# Mutations in an antibody Fv designed against a DUF503 domain-containing protein

The surface covered by the binder consisted of several strands of the target, the loops adjoining them and part of a helix, and it was rich in charged side chains. The target was a DUF503 domain-containing protein from Armatimonadota, and the sequence used may represent a single domain. All structures, and every gain or loss in binding, were computed and not checked by experiment.

Target sequence: MLIGALTVSYRLEGVETLKAKRQVVRGLLDSARNKFRIAAAEVEDLNLIGNVTLGFAAVSNDRRHLASLLQHLKEHLDSRMSYRITELREEVFEV

Starting Fv: VH: EVQLVESGGGLVQPGGSLRLSCAASGFSITTANMVWVRQAPGKGLEWVAFISPVSGTTYYADTMKGRFTISRDNSKNTLYLQMNSLRAEDTAVYYCTRLTYTPYSEGVWGQGTLVTVSS VL: DIQMTQSPSSLSASVGDRVTITCSASSSIYDVYWYQQKPGKSPKPWIYRTNILQSGVPSRFSGSGSGTDFTLTISSLQPEDFATYYCQHDYGGKLTFGQGTKVEIK

Here is the predicted structure of the unmutated complex.
């Protein structure tokens, strides 16, 4: 069994409160969950206004299928032009 | 280990062109902000250009805009800086760096490559 | 654009001294990043997000600040700490460095 994990960090310009940040985060997580049926959460930086770190996880028996899913997820996340992705980390491991 | 190695520096005449390369190892250059920073002899650090992860959106310092182009070749894991219309004030050590905003990835700088613009 | 001003531009200090370097932004910013650079060497990441030490940075270093004013502090200066320190900020993909603070032996 393969687990694919993706961590994505954003820098949020023009967001001035934690409440406003949480609405942005909810939108990003919901969008990814709805399109990909994937596990998603904010995993770091929860109390920082200008930075967001989201985590995603998927399982598959097929390494090629998992790589394709993670690639499409990255492209989906990057289509959010209002918020700039600053860093990604991707891992695939066998369990 | 994560490494960045610049090359392509040298002596060039005013008005000339030069392409700098930055070979990355230990990570994919599409996963982080990749940046060129320069330092004139005896001076401070000056941002030159920046390319974002995934989409590769480019940003330039105002003084370089229109003369310098940042790009990357993902298959070679290599960052480039094309410098045109070079001037004496472009003389500097040019560094490439992986810019991170989190402690989860190590920020890395190359050793730098010297560009000298002189007749 | 946001301008970053470091103070002082240079300082002379003795081993064991407490040293404070400031970085002031022209308008409110989320955070700053600090770099250490020794002569002839590349800058090294030093402090992330105002107050998080890079791995391998001694605990005598600390960072603090918010809004427009940020500091790097060395509680007891050591011989290996004589270097130039830069603060940096990124907004909208535009990076701004402070002009640097050189810490020298008295």
């Amino acid at each position: 069994m393969l687990i694919g994990a993706l961590t994505v960090s954003y820098r949020l310009e023009g967001v001035e409160t934690l409440k406003a940040k949480r609405q942005v985060v909810r939108g990003l997580l919901d969008s990814a969950r709805n399109k990909f049926r994937i596990a998603a959460a904010e995993v770091e930086d929860l109390n920082l206004i200008g930075n967001v770190t989201l985590g995603f996880a998927a399982v598959s028996n097929d390494r090629r299928h998992l790589a394709s899913l993670l690639q499409h997820l990255k492209e989906h996340l990057d289509s959010r032009m209002s918020y700039r992705i600053t860093e990604l980390r991707e891992e695939v491991f066998e369990v | 280990e994560v490494q960045l190695v610049e090359s392509g520096g040298g002596l060039v005449q005013p008005g000339g062109s030069l392409r700098l390369s930055c070979a990355a190892s230990g990570f994919s250059i599409t996963t982080a902000n990749m940046v060129w920073v320069r330092q004139a002899p005896g001076k401070g650090l000056e941002w030159v250009a920046f390319i974002s992860p995934v989409s590769g959106t480019t940003y330039y310092a105002d003084t370089m805009k229109g003369r310098f182009t940042i790009s990357r070749d993902n298959s070679k894991n290599t960052l480039y800086l094309q410098m045109n219309s070079l001037r004496a004030e472009d003389t500097a050590v040019y560094y490439c760096t992986r810019l991170t905003y989190t402690p989860y990835s190590e920020g890395v700088w190359g050793q730098g490559t010297l560009v000298t613009v002189s007749s | 654009d946001i301008q970053m001003t470091q103070s002082p531009s240079s300082l002379s200090a003795s081993v064991g001294d407490r040293v404070t370097i400031t970085c002031s932004a022209s308008s409110s910013i989320y955070d700053v990043y600090w770099y250490q650079q020794k002569p002839g060497k590349s800058p090294k990441p030093w402090i992330y997000r105002t107050n998080i030490l890079q791995s391998g940075v001694p605990s005598r270093f600390s960072g603090s600040g918010s809004g427009t004013d940020f500091t790097l502090t060395i509680s007891s200066l050591q011989p290996e700490d004589f270097a130039t320190y830069y603060c940096q900020h990124d907004y909208g993909g535009k990076l701004t460095f402070g002009q640097g603070t050189k810490v020298e032996i008295k």

Binder residues are marked HC (heavy chain) or LC (light chain), and unmarked residues belong to the target. Numbering is sequential along each chain and follows no antibody scheme.

In the starting model, the HC loops lay along the strand from R84 to R89 and also reached D78, E44 and D45. The LC covered R11 to V15 and the loop around I49. Each mutant was built on, and compared with, the best design up to that point, called the reference.

## 1. HC L99Y

HC L99Y left the Fv an equally good binder in the prediction, and the reference was retained. Leucine and tyrosine alike only grazed T86 from this CDR-H3 position, so the ring added no direct contact. Elsewhere, LC D90 gained a salt bridge to R11, while HC T102 lost its hydrogen bond to E87 and HC Y104 its packing against R89.

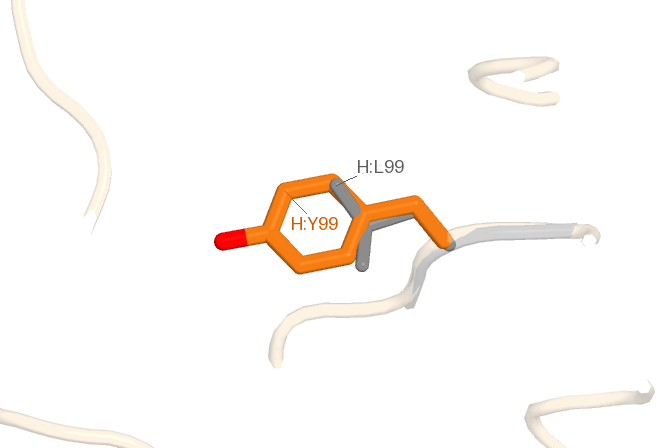
HC L99Y, with the old side chain in gray and the new in orange; target residues, blue in these close-ups, are too distant to appear here. Throughout, dashed lines are the polar contacts of just the one model drawn; some don't hold up in repeat predictions, and the text doesn't count them.

## 2. LC Y30R

The predicted affinity improved with LC Y30R, which became the reference. In CDR-L1, arginine preserved the tyrosine's hydrogen bonds to the backbone of L12 and V15 and its packing on G50, but no longer lay against I49. Its positive charge may have suited a loop bearing E13 and E16, although no salt bridge formed.

LC Y33 also gained a hydrogen bond to R11, and HC V54 reached E75. Packing was lost between HC N33 and T86, and between HC Y104 and R89.

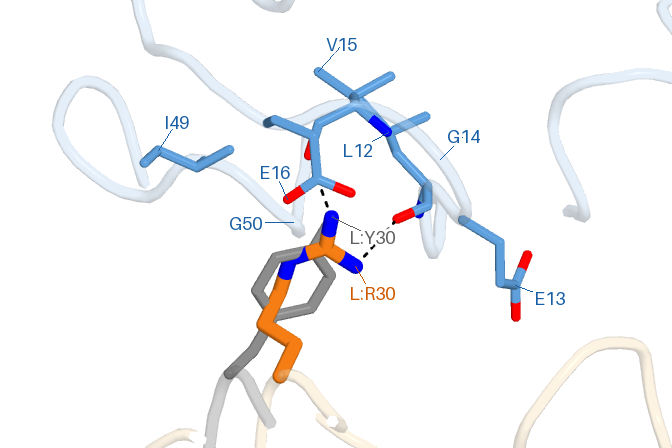
LC Y30R beside target residues L12 to E16, I49 and G50.

## 3. HC N33D, S52T and T100R

According to the model, HC N33D, HC S52T and HC T100R together increased binding, and all three were carried forward. The CDR-H1 asparagine had only brushed R84, I85 and T86, whereas HC D33 formed a salt bridge with R84, packed on T86 and hydrogen-bonded to it backbone to backbone. HC T52 came just within reach of R84, and HC position 100 had no steady contact before or after.

HC F50 also gained packing on R84, and HC Y104 a backbone hydrogen bond with R89. The new charge pair was a plausible source of the gain, but it was not tested alone.

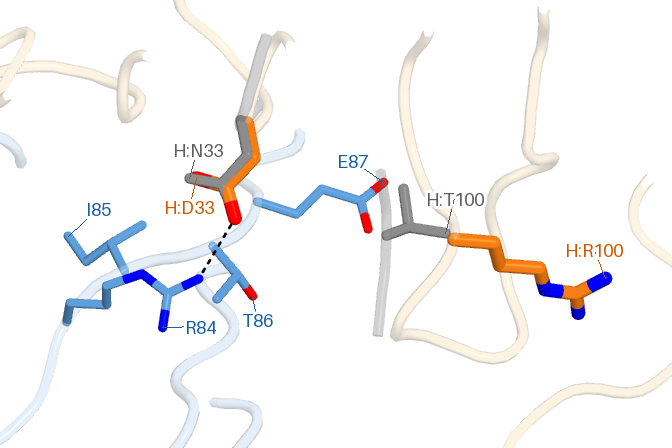
HC N33D and HC T100R with target residues R84 to E87.

## 4. HC T31S and P53D

HC T31S with HC P53D likely made the Fv a far looser binder than the reference. HC T31 had packed against L88 and hydrogen-bonded to its backbone, while HC P53 in CDR-H2 had rested on I85 and T86. The mutant could not be placed reliably on the target, so its contacts were unknown. A carboxylate may have been ill suited to the proline's partly nonpolar site, though the two effects were not separated.

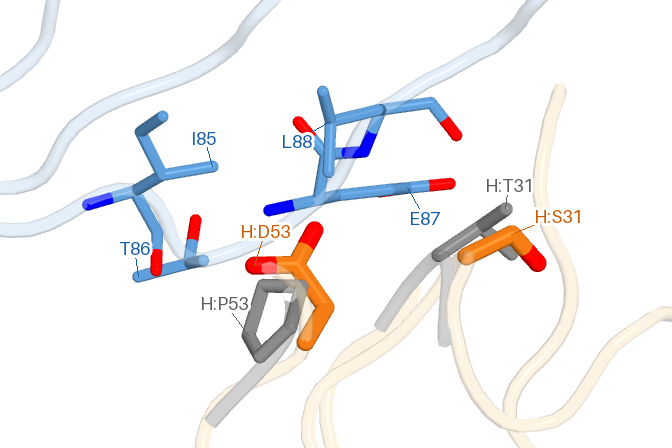
HC P53D and HC T31S, laid onto the reference pose, beside target residues I85 to L88.

## 5. HC T31F, HC Y104S and LC D90E

The combination of HC T31F, HC Y104S and LC D90E gave a weaker predicted binder and was set aside. HC F31 kept the L88 contacts and extended to E90. HC S104 hydrogen-bonded to E44 and R89 but lacked the tyrosine's packing on E44 and T53.

LC E90 kept the salt bridge to R84 and replaced a backbone hydrogen bond to R11 with a second bridge, while approaching the like charge of E13. HC D33 stopped packing on T86. Removing the tyrosine ring may have outweighed the additions, but no single mutation could be held responsible.

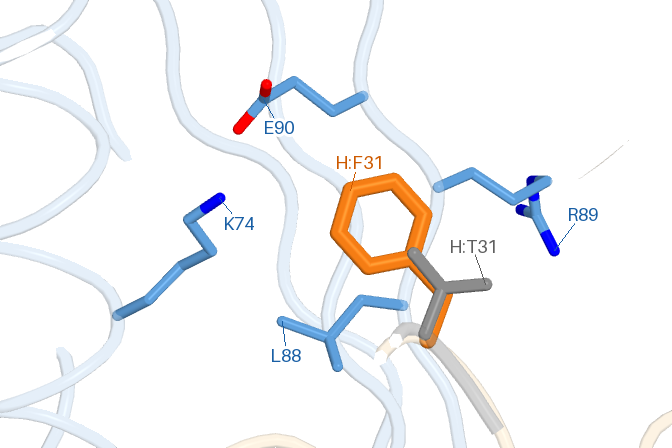
HC T31F near target residues K74, L88, R89 and E90.

## 6. LC G92D

Predicted affinity declined with LC G92D, and the reference stood. The CDR-L3 glycine had made a backbone hydrogen bond with E13, which the aspartate scarcely contacted. Adding a side chain may have disturbed a loop shape that relied on glycine, and a negative charge was a poor match for the neighboring glutamate.

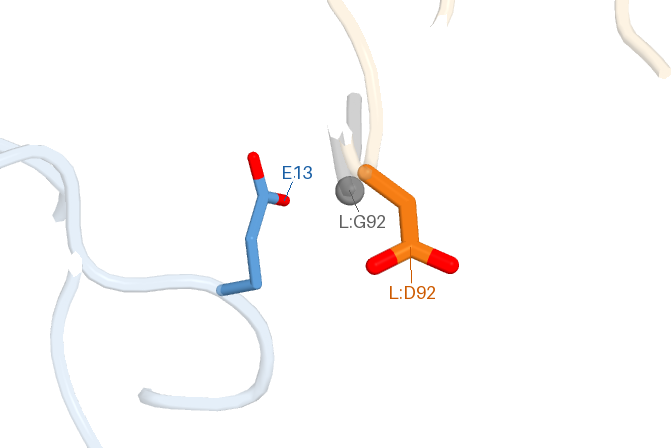
LC G92D next to target residue E13.

## 7. HC T102I

In the model, HC T102I sharply decreased binding and was rejected. The CDR-H3 threonine had hydrogen-bonded to E87. Isoleucine bonded to that residue only through the backbone, and packed on T7, S9, E87 and L88. HC Y101 lost its packing on R11 and gained contacts with E87, while HC P103 met E44.

Broader contact therefore did not mean better predicted binding. The likeliest inference was that E87 had been left against a nonpolar group where a hydroxyl had served it better.

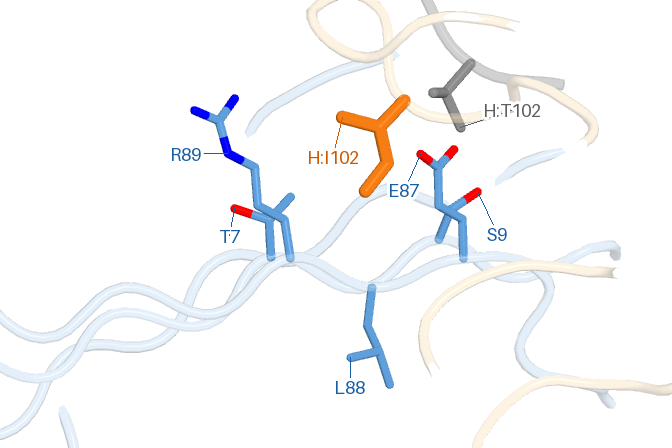
HC T102I among target residues T7, S9 and E87 to R89.

## 8. HC P53W

HC P53W was expected to loosen binding greatly and was not kept. Proline had fitted against I85 and T86, but tryptophan yielded no trustworthy model of the complex. Since this mutation stood alone, it showed that nonpolar character was not enough here. The proline's compactness, or its restraint of the CDR-H2 backbone, probably mattered.

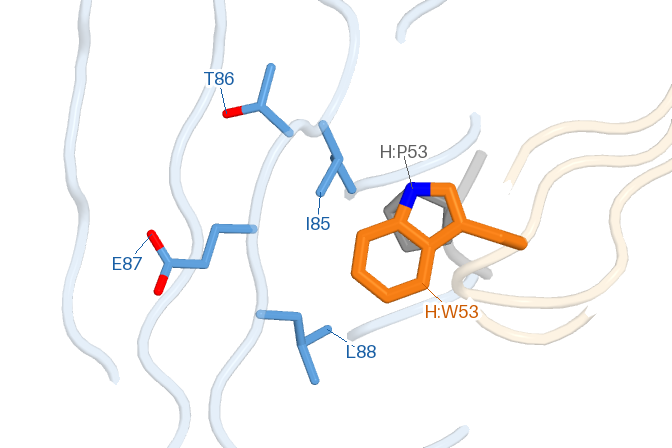
HC P53W beside target residues I85 to L88.

## 9. HC R100T and LC D90E

HC R100T and LC D90E produced a stronger predicted binder, which became the reference. The restored HC T100 packed on E87, where arginine had made no lasting contact. HC Y101 gained a backbone hydrogen bond with E87 and HC T102 packed against it, although HC D33 no longer packed on T86.

In CDR-L3, LC E90 kept the aspartate's backbone hydrogen bond to R11 and formed salt bridges with both R11 and R84, where the reference had bridged only R84. The longer side chain may have spanned the two arginines more easily, despite lying close to E13. LC D90E had also been part of mutant 5, and its own contribution remained unresolved.

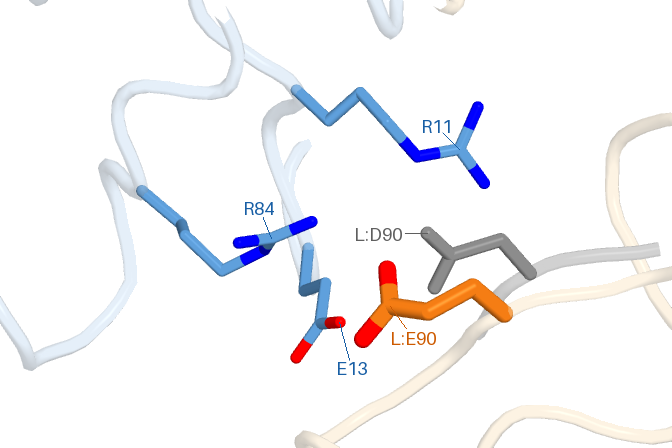
LC D90E with target residues R11, E13 and R84.

## 10. HC T31A, Y104D and S105W

The computed affinity fell with HC T31A, HC Y104D and HC S105W, leaving the reference in place. HC A31 kept the backbone bond with L88 but not the packing. HC Y104 had packed on E44 and D45 and hydrogen-bonded to D45 and, through the backbone, to R89. Aspartate lost all of this and put a negative charge near E44. HC W105 exchanged the serine's hydrogen bond to E87 for packing along E87, L88 and R89. Any of these changes could have contributed.

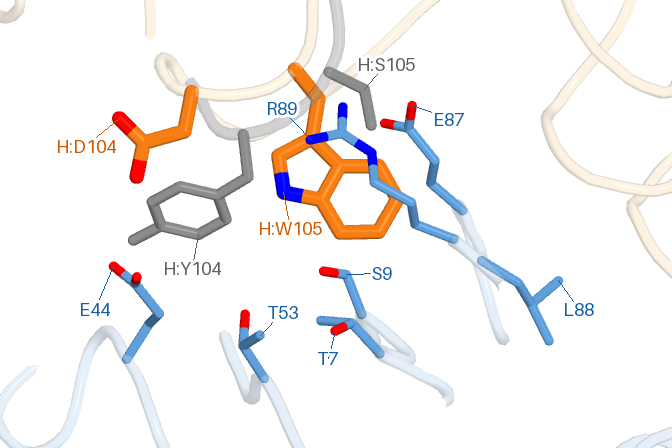
HC Y104D and HC S105W near target residues E44, T53 and E87 to R89.

## 11. HC T100A

According to the model, HC T100A greatly reduced binding, so threonine was retained. It had packed on E87, which alanine hardly reached. This modest loss did not readily explain so large an effect, particularly as arginine had been accommodated without steady target contact. A side chain larger than alanine may have helped to support CDR-H3.

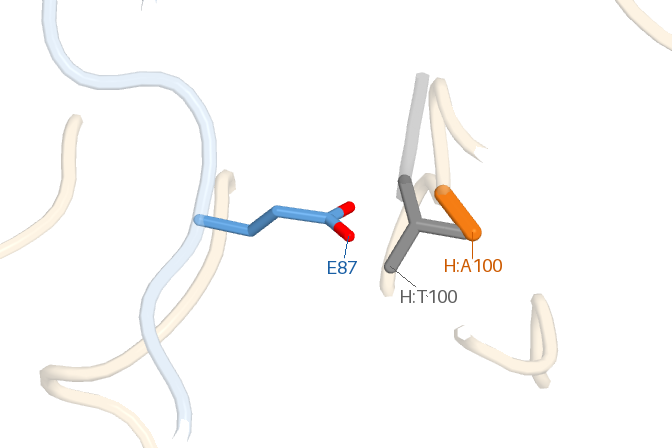
HC T100A next to target residue E87.

## 12. HC A32G and LC Q54E

HC A32G with LC Q54E likely made the binder neither tighter nor looser, and the reference was unchanged. Alanine and glycine at HC position 32 both only skimmed T86 and E87. LC position 54, in CDR-L2, had no steady target contact with either side chain. The result was consistent with both positions being peripheral to binding.

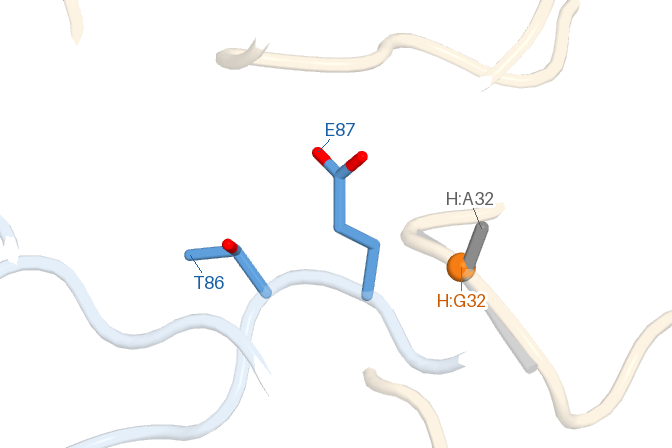
HC A32G beside target residues T86 and E87.

## 13. HC Y104Q and LC G92Y

HC Y104Q and LC G92Y left the Fv a much weaker binder in the prediction and were discarded. Glutamine retained none of the tyrosine's contacts with E44, D45 and R89. LC Y92 packed on E13 but lost the backbone hydrogen bond, as the aspartate had. HC V54 also lost its packing on K74 and E75, and HC T100 on E87, while HC Y101 gained a hydrogen bond to R84. Two separate anchors appeared to have been weakened at once.

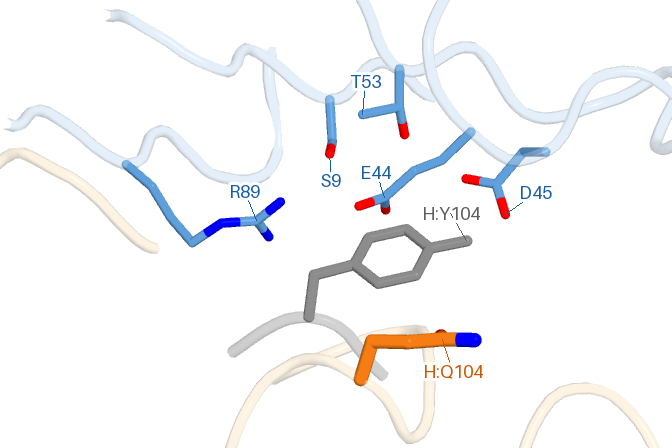
HC Y104Q near target residues S9, E44, D45, T53 and R89.

## 14. HC T30A, D33M and S55T

Predicted affinity dropped steeply with HC T30A, HC D33M and HC S55T, and none was adopted. The Fv took a different pose. HC M33 lost the salt bridge to R84 and the backbone bond with T86, lying instead against S79 and M81. HC T55 preserved the serine's hydrogen bonds to D78 and added packing on K74, E75 and D78, while HC A30 gave up a marginal contact with L88. Loss of the charge pair may have let the binder shift, although this was not isolated.

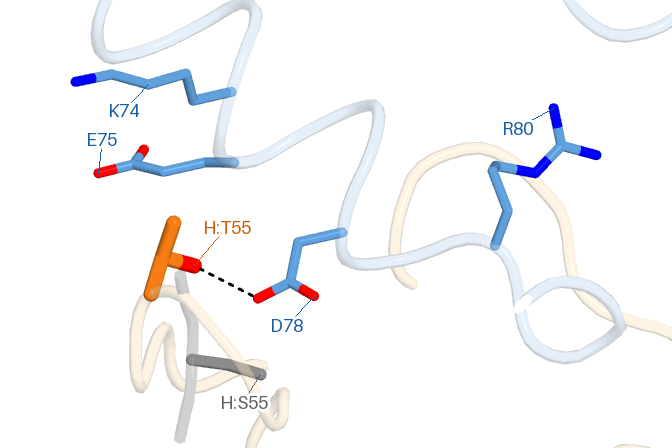
HC S55T among target residues K74, E75, D78 and R80.

## 15. HC Y104M and LC Y91F

The model indicated that HC Y104M with LC Y91F decreased binding, and the reference was kept. Methionine packed on T7, E87, L88 and R89, abandoning E44 and D45 and both of the tyrosine's hydrogen bonds. LC F91 packed on E13 just as its predecessor had. The contacts thus pointed to HC position 104 as the likelier cause.

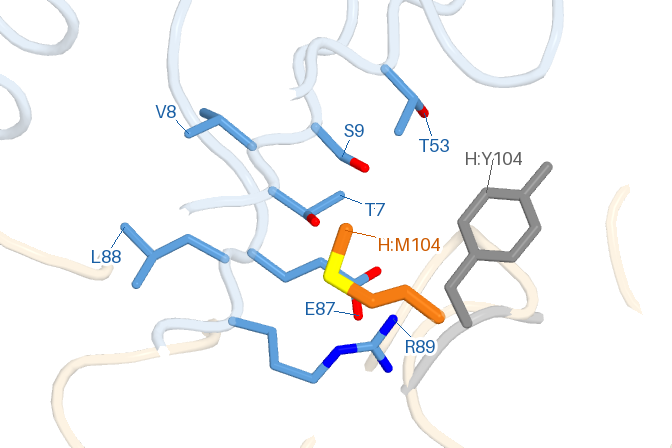
HC Y104M near target residues T7, S9, T53 and E87 to R89.

## 16. HC Y104K

HC Y104K was predicted to bind more loosely than the reference and was not retained. Lysine packed on E44 and formed a salt bridge with it, but lost the contacts with D45 and R89. The backbone bond between HC D33 and T86 also disappeared, as did the packing of HC V54 on K74 and HC T100 on E87, while HC Y101 gained a hydrogen bond to R84. A complementary charge apparently could not replace a rigid ring with a hydroxyl at its tip.

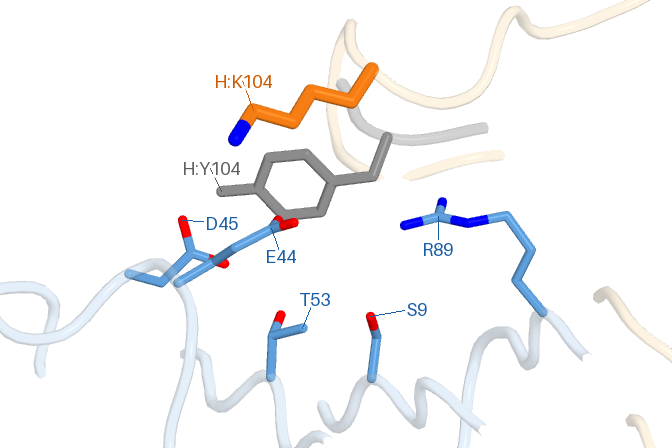
HC Y104K near target residues S9, E44, D45, T53 and R89.

## 17. LC R30F and Y33V

LC R30F and LC Y33V gave a far weaker predicted binder, so the reference stood. Phenylalanine packed on I49 and G50 but, unlike arginine or the original tyrosine, could not donate side-chain hydrogen bonds to the backbone of L12 and V15. Valine lost the bond that LC Y33 had made to R11. HC Y101 also ceased to pack on R11, and HC D33 lost its backbone bond with T86. Together, the losses suggested that CDR-L1 depended on polar contacts.

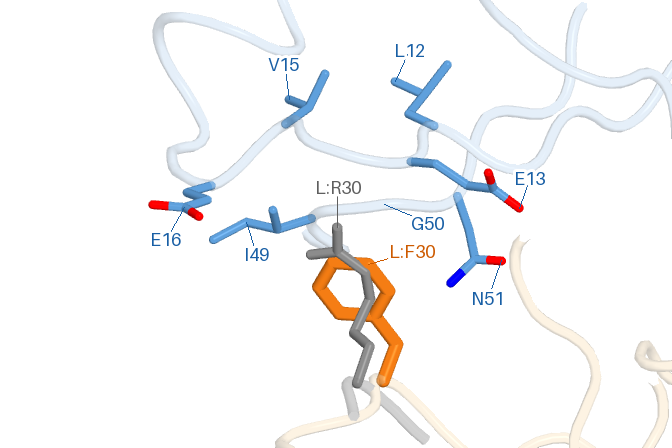
LC R30F beside target residues L12, E13, V15, E16 and I49 to N51.

## 18. HC P53N and LC D31E

The computed affinity declined greatly with HC P53N and LC D31E, and both were rejected. In the reference, HC P53 had packed on I85, T86 and L88, and LC D31 had formed a salt bridge with R11. No dependable pose emerged for the mutant. The same had happened with every other replacement of the proline, making that mutation the likelier cause, though the longer LC glutamate could not be excluded.

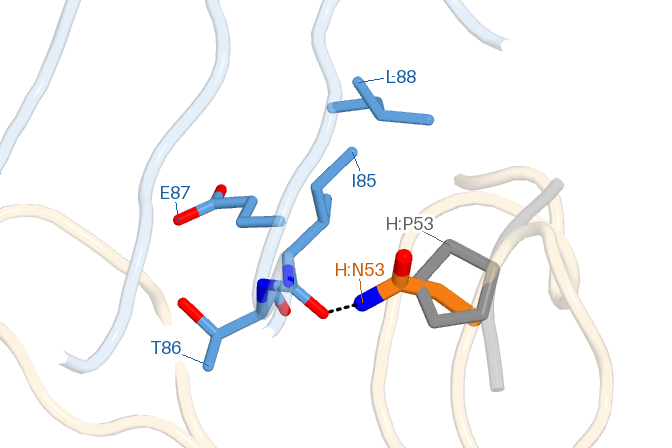
HC P53N beside target residues I85 to L88.

## The final design

Mutant 9 was the best design overall. It differed from the starting Fv by HC N33D, HC S52T, LC Y30R and LC D90E. Its interface was modelled with confidence, and its predicted binding was far better than at the start.

Final Fv: VH: EVQLVESGGGLVQPGGSLRLSCAASGFSITTADMVWVRQAPGKGLEWVAFITPVSGTTYYADTMKGRFTISRDNSKNTLYLQMNSLRAEDTAVYYCTRLTYTPYSEGVWGQGTLVTVSS VL: DIQMTQSPSSLSASVGDRVTITCSASSSIRDVYWYQQKPGKSPKPWIYRTNILQSGVPSRFSGSGSGTDFTLTISSLQPEDFATYYCQHEYGGKLTFGQGTKVEIK

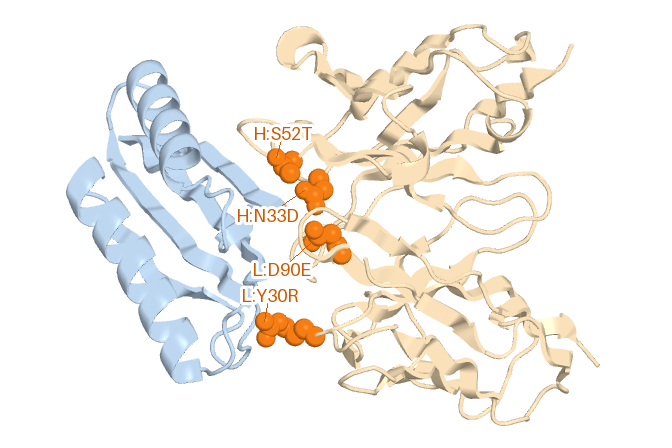
The final complex, with the target in pale blue, the binder in pale orange and side chains that differ from the start as orange spheres.

## What the predictions favored at this surface

Along the strand from R84 to R89, the predictions favored backbone hydrogen bonds from HC T31, D33 and Y101, with proline at HC position 53 packed against I85, T86 and L88. E87 was best served by small hydroxyl-bearing residues, namely HC T100, T102 and S105. Beside this strand, HC V54 covered the helix at K74 and E75, and HC S55 bonded to D78.

The target's R11 and R84 were matched by carboxylates at HC D33, LC D31 and LC E90, although the evidence for these came from combined mutations. The backbone of L12 and V15 favored a long hydrogen-bond donor at LC position 30, with arginine preferred to tyrosine. E13 was best approached by glycine at LC position 92, and the acidic pair E44 and D45 by tyrosine at HC position 104, with LC R49 also pairing with D45.

The predictions argued against replacing HC P53, Y104 or LC G92, against trimming HC T100 to alanine, and against exchanging a hydrogen bond for nonpolar bulk, even where the bulkier residue touched more of the target.